# Tuning a minibinder against fructose PTS transporter subunit IIA

The target is fructose PTS transporter subunit IIA from Bacilli.

Target sequence: MLEAQNILLGLHADSQERVIRAVVQRASEIGKINDVEKTIQAVLDREQESTTGFGKGVAIPHGKTDGVKEPVLMFAKLASAVEWKSLDDQPVDMLFMILVPDTAQSEHLQILAKLARRLMHQDFVDHLRDANSAESITSYIQEQLA

Starting minibinder: MTEKQKKVLNEIFNASYKNAKSEELKELAKEAKEFMEKYGPIAELSAKLIGISSGDYNEEEAIKTLKEVLEEAKKEYQ

Predicted structure:
Amino acid sequence: MLEAQNILLGLHADSQERVIRAVVQRASEIGKINDVEKTIQAVLDREQESTTGFGKGVAIPHGKTDGVKEPVLMFAKLASAVEWKSLDDQPVDMLFMILVPDTAQSEHLQILAKLARRLMHQDFVDHLRDANSAESITSYIQEQLA
Amino acid sequence: MTEKQKKVLNEIFNASYKNAKSEELKELAKEAKEFMEKYGPIAELSAKLIGISSGDYNEEEAIKTLKEVLEEAKKEYQ
Repeated sequence: MLEAQNILLGLHADSQERVIRAVVQRASEIGKINDVEKTIQAVLDREQESTTGFGKGVAIPHGKTDGVKEPVLMFAKLASAVEWKSLDDQPVDMLFMILVPDTAQSEHLQILAKLARRLMHQDFVDHLRDANSAESITSYIQEQLA
Repeated sequence: MTEKQKKVLNEIFNASYKNAKSEELKELAKEAKEFMEKYGPIAELSAKLIGISSGDYNEEEAIKTLKEVLEEAKKEYQ
């Protein structure tokens, strides 16, 4: 589900929409997306219902749509923090994006729940902020979510 | 909490409340909202409410884990 190619480091984007677009575009490049624009819109529509910026500079944007071919987890560290309407009023510089087909089973919610539990721990957040290679980030996340 | 933060909390709560399938989970989501209104934003509770609003959550797991996070928060803030 998460591999080194799913990691975007130093992503340059100046708005929430541009961040979402860039991450969905990468997911398409690795073969997980059937319809890029539909998937982007699904994530934006979900964000409009309520923010996914839960605090500590972290967001978990997500979408469920037939524009997604296969379940995929993306991770991005932004070059500069971007406004996300987070509950603690902090801009976002790090995100996990969860994209699933319309037919997805509840196992993808379990990944979201595991991420939510890990993201409560500052050492997990700090480790990801300090890490500078896609390979080390991938290995760490796989270990922490096992 | 500021007025902006209260508005954001209301939006998160409303989405989770709308999508919760059982009265028990609806009441837990309300309890989480009221707790954060009183004590301020708590990332663990926020993440749980956001998860409920996602549409693909497991009802039994959501109830269990939200209860656990609420109990831990009460120990910390009370």

Every structure and binding outcome here is a computed prediction rather than a measurement.

## Helix 3 and its neighbors

Round 1. A43->G/E61->H in the binder: good idea or bad idea?

Result: Bad idea; predicted binding drops, so the starting design remains the current lead. A43, in helix 3, rests against target F54 and K56, while E61, in helix 4, grazes target Q110. Glycine may cost both packing and helix stability, but the variant has no reliable pose to inspect.

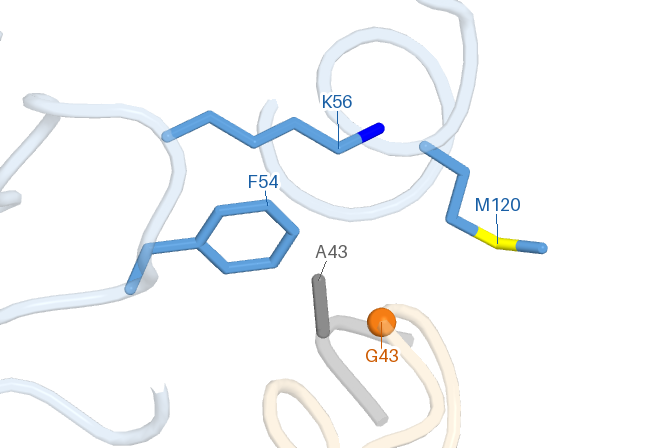
A43->G beside target F54, K56 and M120, with the old side chain gray, the new one orange and target residues blue. The close-ups each come from a single predicted structure, whose polar contacts are dashed; the description keeps to bonds found in a majority of the models.

Round 2. Does Q5->R/V8->L/E44->A/A47->V bind more tightly than the current lead?

Result: No, modelled binding is weaker. In the lead, helix 1's Q5 and V8 contact target L87, while helix 3's E44 meets target M120 and A47 meets target F54 and A116. The variant cannot be placed confidently, and no single mutation can be blamed.

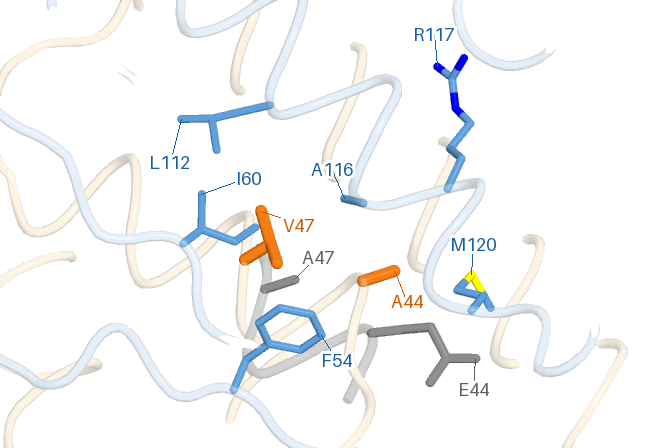
A47->V/E44->A near target F54, A116 and M120.

Round 3. Is E11->Q/S54->Q a gain-of-affinity change?

Result: No, it reduces predicted affinity. Binder E11 forms a salt bridge with target K85, and binder S54 hydrogen-bonds to target H62. Glutamine removes the first residue's charge and lengthens the second. Either could matter, but the new pose is uncertain.

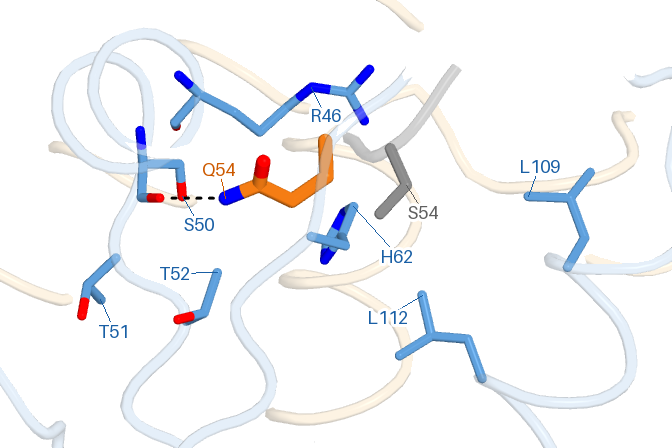
S54->Q near target R46, H62 and L112.

Round 4. What's the binding outcome of A47->V/K48->M?

Result: A predicted improvement, and a new lead. Binder V47 keeps alanine's contacts with target F54 and A116 and adds I60 and L112. Binder K48 sits near the like-charged target R117, whereas neutral M48 only brushes the surface. Fuller hydrophobic packing, less repulsion or both may explain the gain.

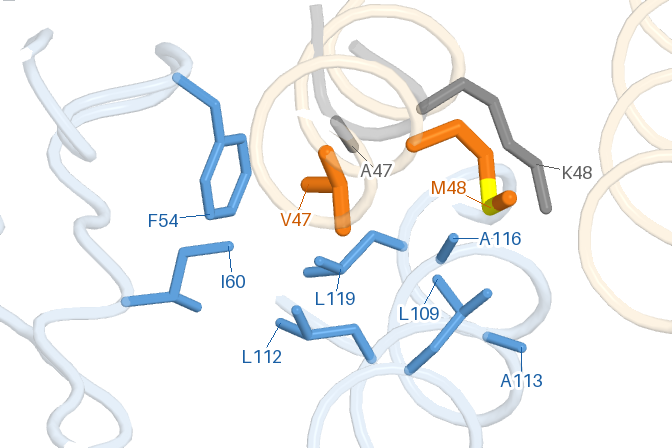
A47->V/K48->M among target F54, I60, L112 and A116.

## The flanking helices and loops

Round 5. Is T2->S/A15->L/N58->M/T65->M a stronger binder?

Result: Yes, it is predicted to be stronger, and all four mutations carry forward. Two glancing contacts become nonpolar packing: L15 in helix 1 meets target E49, and M65 in helix 4 meets target A113. That may outweigh lost hydrogen bonds, including one from binder N58's backbone to target S106. Binder position 2 makes no steady contact either way.

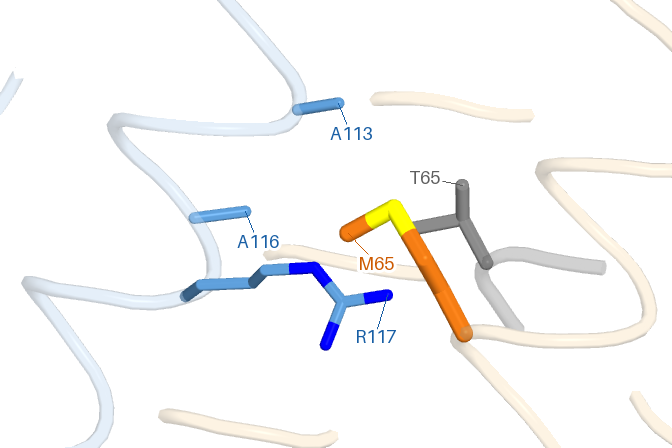
T65->M beside target A113, A116 and R117.

Round 6. How about P41->Y/M65->N: good idea or bad?

Result: Bad; computed binding drops, and the lead stays. Binder loop residue Y41 retains proline's contacts with target L87 and D88 and hydrogen-bonds to target F54's backbone. Binder N65 trades packing against target A113 for packing and a hydrogen bond with R117. These contacts don't readily explain the decline.

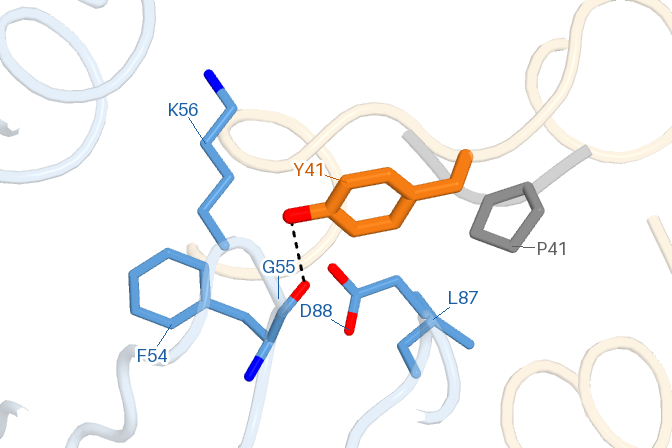
P41->Y near target F54, G55, L87 and D88.

## Around target F54 and L87

Round 7. Does I50->Q/S53->Q bind more tightly than the current lead?

Result: No, predicted binding is far weaker. Helix 3's I50 nestles against target T52, F54 and I60. Glutamine gives that up for a hydrogen bond to target T51's backbone, while binder Q53 bonds to target R46 and S50, which serine only skims. The new polar contacts apparently cannot replace hydrophobic packing.

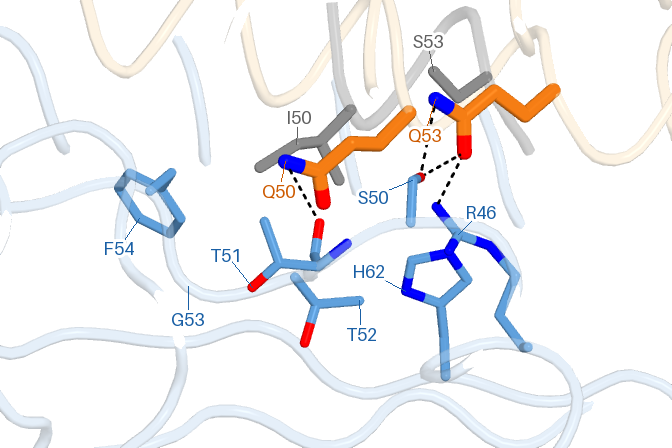
I50->Q/S53->Q near target R46, S50, T51 and F54.

Round 8. Does V8->E/P41->D gain affinity?

Result: No, expected affinity falls. Binder V8 and P41 both pack against target L87, and neither acidic replacement keeps that packing. Binder D41 also lands near the negative target D88, so repulsion probably adds to the cost.

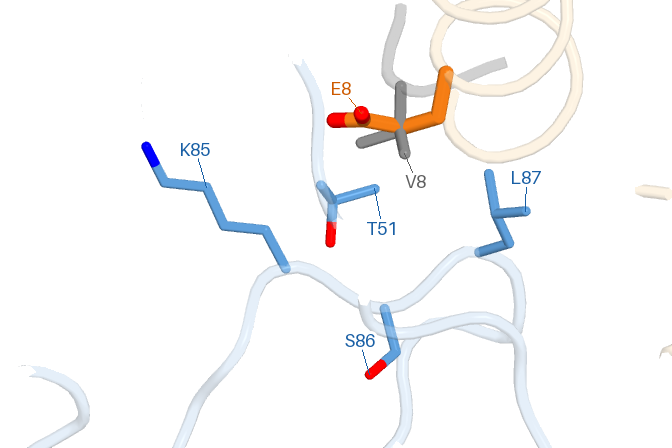
V8->E beside target T51, K85 and L87.

Round 9. What does Q5->F/S46->F do to binding?

Result: No meaningful shift is predicted, so neither mutation is kept. Binder F5 swaps a hydrogen bond to target L87's backbone for packing on that residue. Helix 3's F46 reaches target L87 as well as F54. Binder I12 and P41 each lose a contact, so gains and losses may cancel.

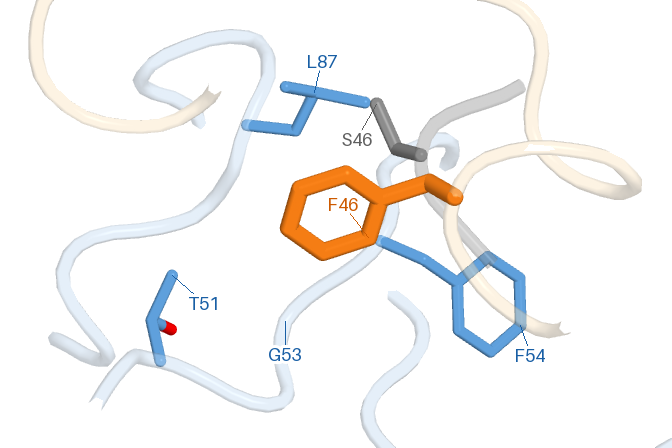
S46->F near target F54 and L87.

Round 10. Is S46->M/M48->Y a stronger binder?

Result: No, it is modelled as weaker. Binder M46 adds target L87 to serine's F54 contact. Binder Y48 packs against target A113 and A116 and hydrogen-bonds to A113's backbone, where methionine hardly makes contact. The added contacts leave the setback unexplained.

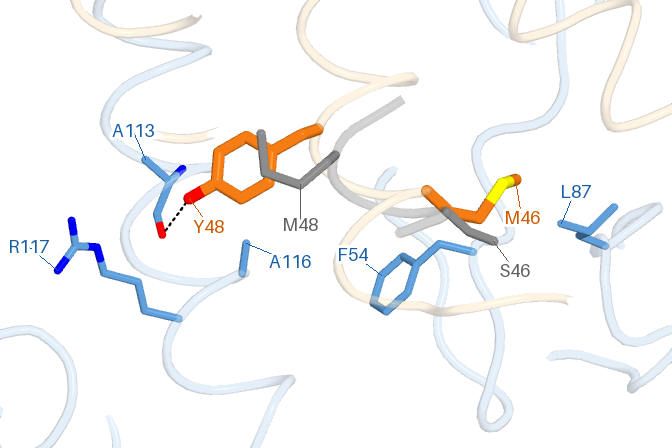
S46->M/M48->Y near target F54, L87, A113 and A116.

## The loop after helix 3 and the surrounding helices

Round 11. M36->R/Y57->E: good idea or bad idea?

Result: Bad idea; predicted binding drops sharply. M36 in helix 2 and Y57 in the loop only graze target L87 and L109, respectively, and the variant yields no dependable pose. Such light contacts explain little; perhaps the new charges disturb the binder's own fold.

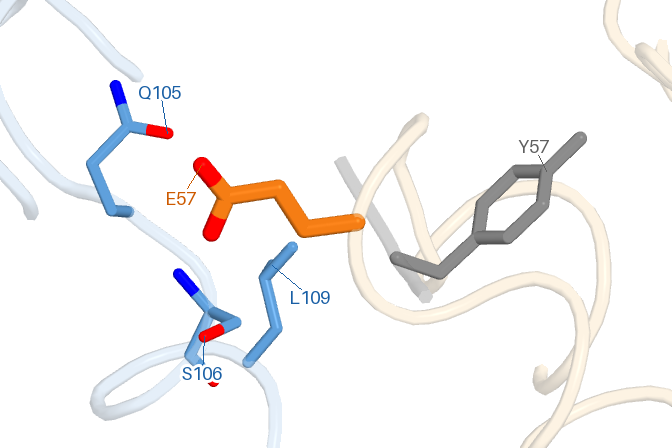
Y57->E laid onto the lead's pose, near target Q105, S106 and L109.

Round 12. Does I50->H/D56->Q hold the target more tightly than the current lead?

Result: No, computed binding is much weaker. Binder H50 keeps isoleucine's contacts with target T52 and F54 but loses I60. In the loop, Q56 forfeits aspartate's salt bridge to target K64. Either loss could be responsible, and the first echoes round 7.

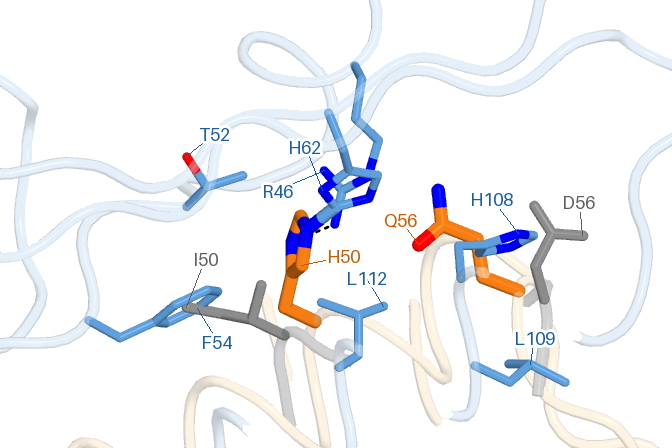
I50->H/D56->Q near target T52, F54, H62 and L109.

Round 13. Is E44->V/S46->M/E61->L/E68->K a gain-of-affinity combination?

Result: No, it greatly reduces predicted affinity. The lead's E44 lies against target M120, its S46 against target F54, and its E61 skims target Q110. Helix 4's E68 forms a salt bridge with target R117, making the charge reversal a suspect, though four mutations and an uncertain pose leave the cause open.

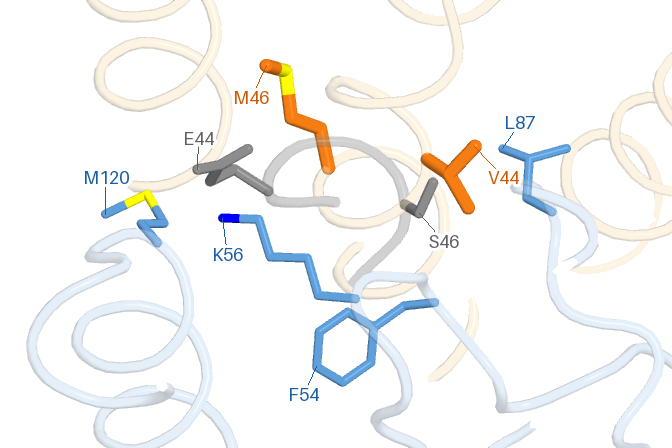
E44->V/S46->M laid onto the lead's pose, near target F54, K56, L87 and M120.

## Facing target L112 and A116

Round 14. What's the binding outcome of S46->N/G51->Y?

Result: A large predicted improvement, and this becomes the current lead. Helix 3's G51 scarcely reaches target L112, whereas tyrosine spreads across L112, A113 and A116, plausibly filling space that glycine leaves empty. Binder N46 keeps serine's packing with target F54 and adds a hydrogen bond to its backbone. Neither mutation is tested alone, so the credit belongs to the pair.

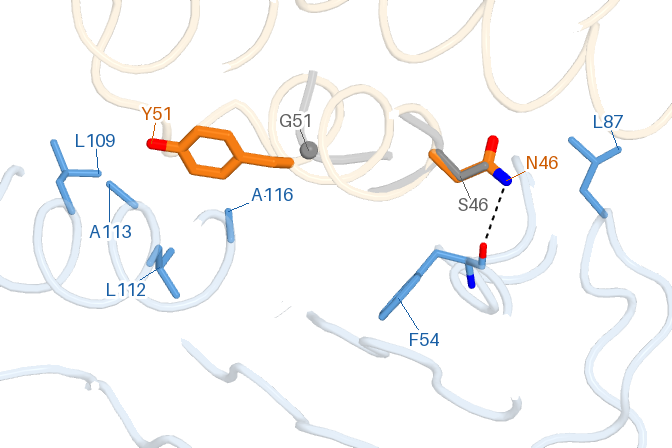
S46->N/G51->Y among target F54, L112, A113 and A116.

Round 15. Is Y51->V/S54->Y a stronger binder?

Result: No, it is predicted to be far weaker. Binder V51 keeps target L112 but lets go of A113 and A116. Binder Y54 packs against target H62 and L112, where serine only brushes H62. That seems too little to offset the missing ring and lost contacts at binder V47, D56 and M58.

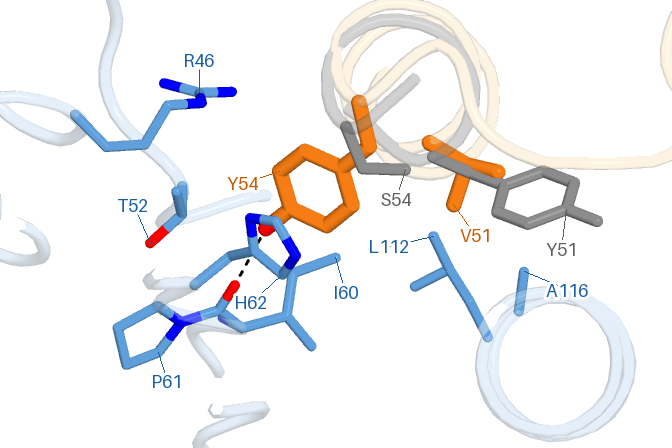
Y51->V/S54->Y near target H62, L112 and A116.

Round 16. V47->Y/M65->V: good idea or bad for binding?

Result: Bad; modelled binding falls steeply, and the lead stands. Binder Y47 keeps valine's partners, adding target I60 and a hydrogen bond to target L112's backbone. However, binder Y51 loses target A113 and A116, suggesting that the rings compete for room. The shorter binder V65 also loses target A113 and M120, keeping only R117.

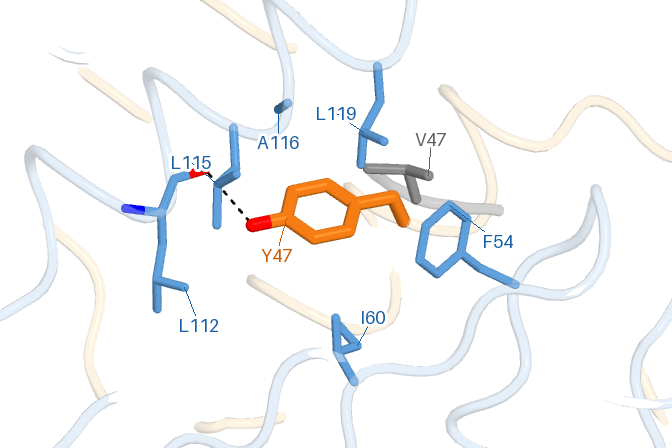
V47->Y among target F54, I60, L112, A116 and L119.

## What this target wants

The best design comes from round 14 and is predicted to bind far better than the start. It carries T2->S/A15->L/S46->N/A47->V/K48->M/G51->Y/N58->M/T65->M.

Final sequence: MSEKQKKVLNEIFNLSYKNAKSEELKELAKEAKEFMEKYGPIAELNVMLIYISSGDYMEEEAIKMLKEVLEEAKKEYQ

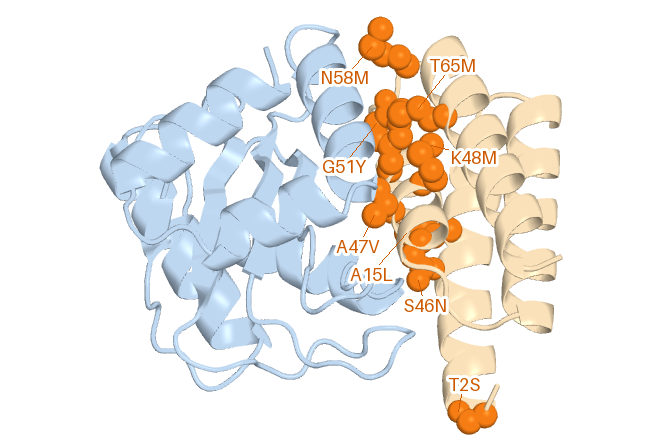
The final complex, with the target pale blue, the binder pale orange and side chains that differ from the start as orange spheres.

The predictions favor a largely hydrophobic face on binder helix 3: compact V47 against target F54, A116 and L119, I50 against target T52, F54 and I60, and aromatic Y51 across target L112, A113 and A116. Alongside them, binder N46 offers an amide to target F54's backbone.

Around that center, they favor nonpolar binder residues: V8, L9 and P41 on target L87, L15 on target R46 and E49, and a long M65 reaching target A113, R117 and M120. Acidic side chains suit the target's positive charges, pairing binder E44 with target K56, binder D56 with target K64, and binder E61 and E68 with target R117.

Because mutations arrive in groups, the warnings are inferences. The predictions disfavor polar replacements for binder I50, acids at 8 and 41, a bulky ring at 47 beside Y51, shorter side chains at 51 and 65, charges at 36 and 57, and losing the acids at 56 and 68.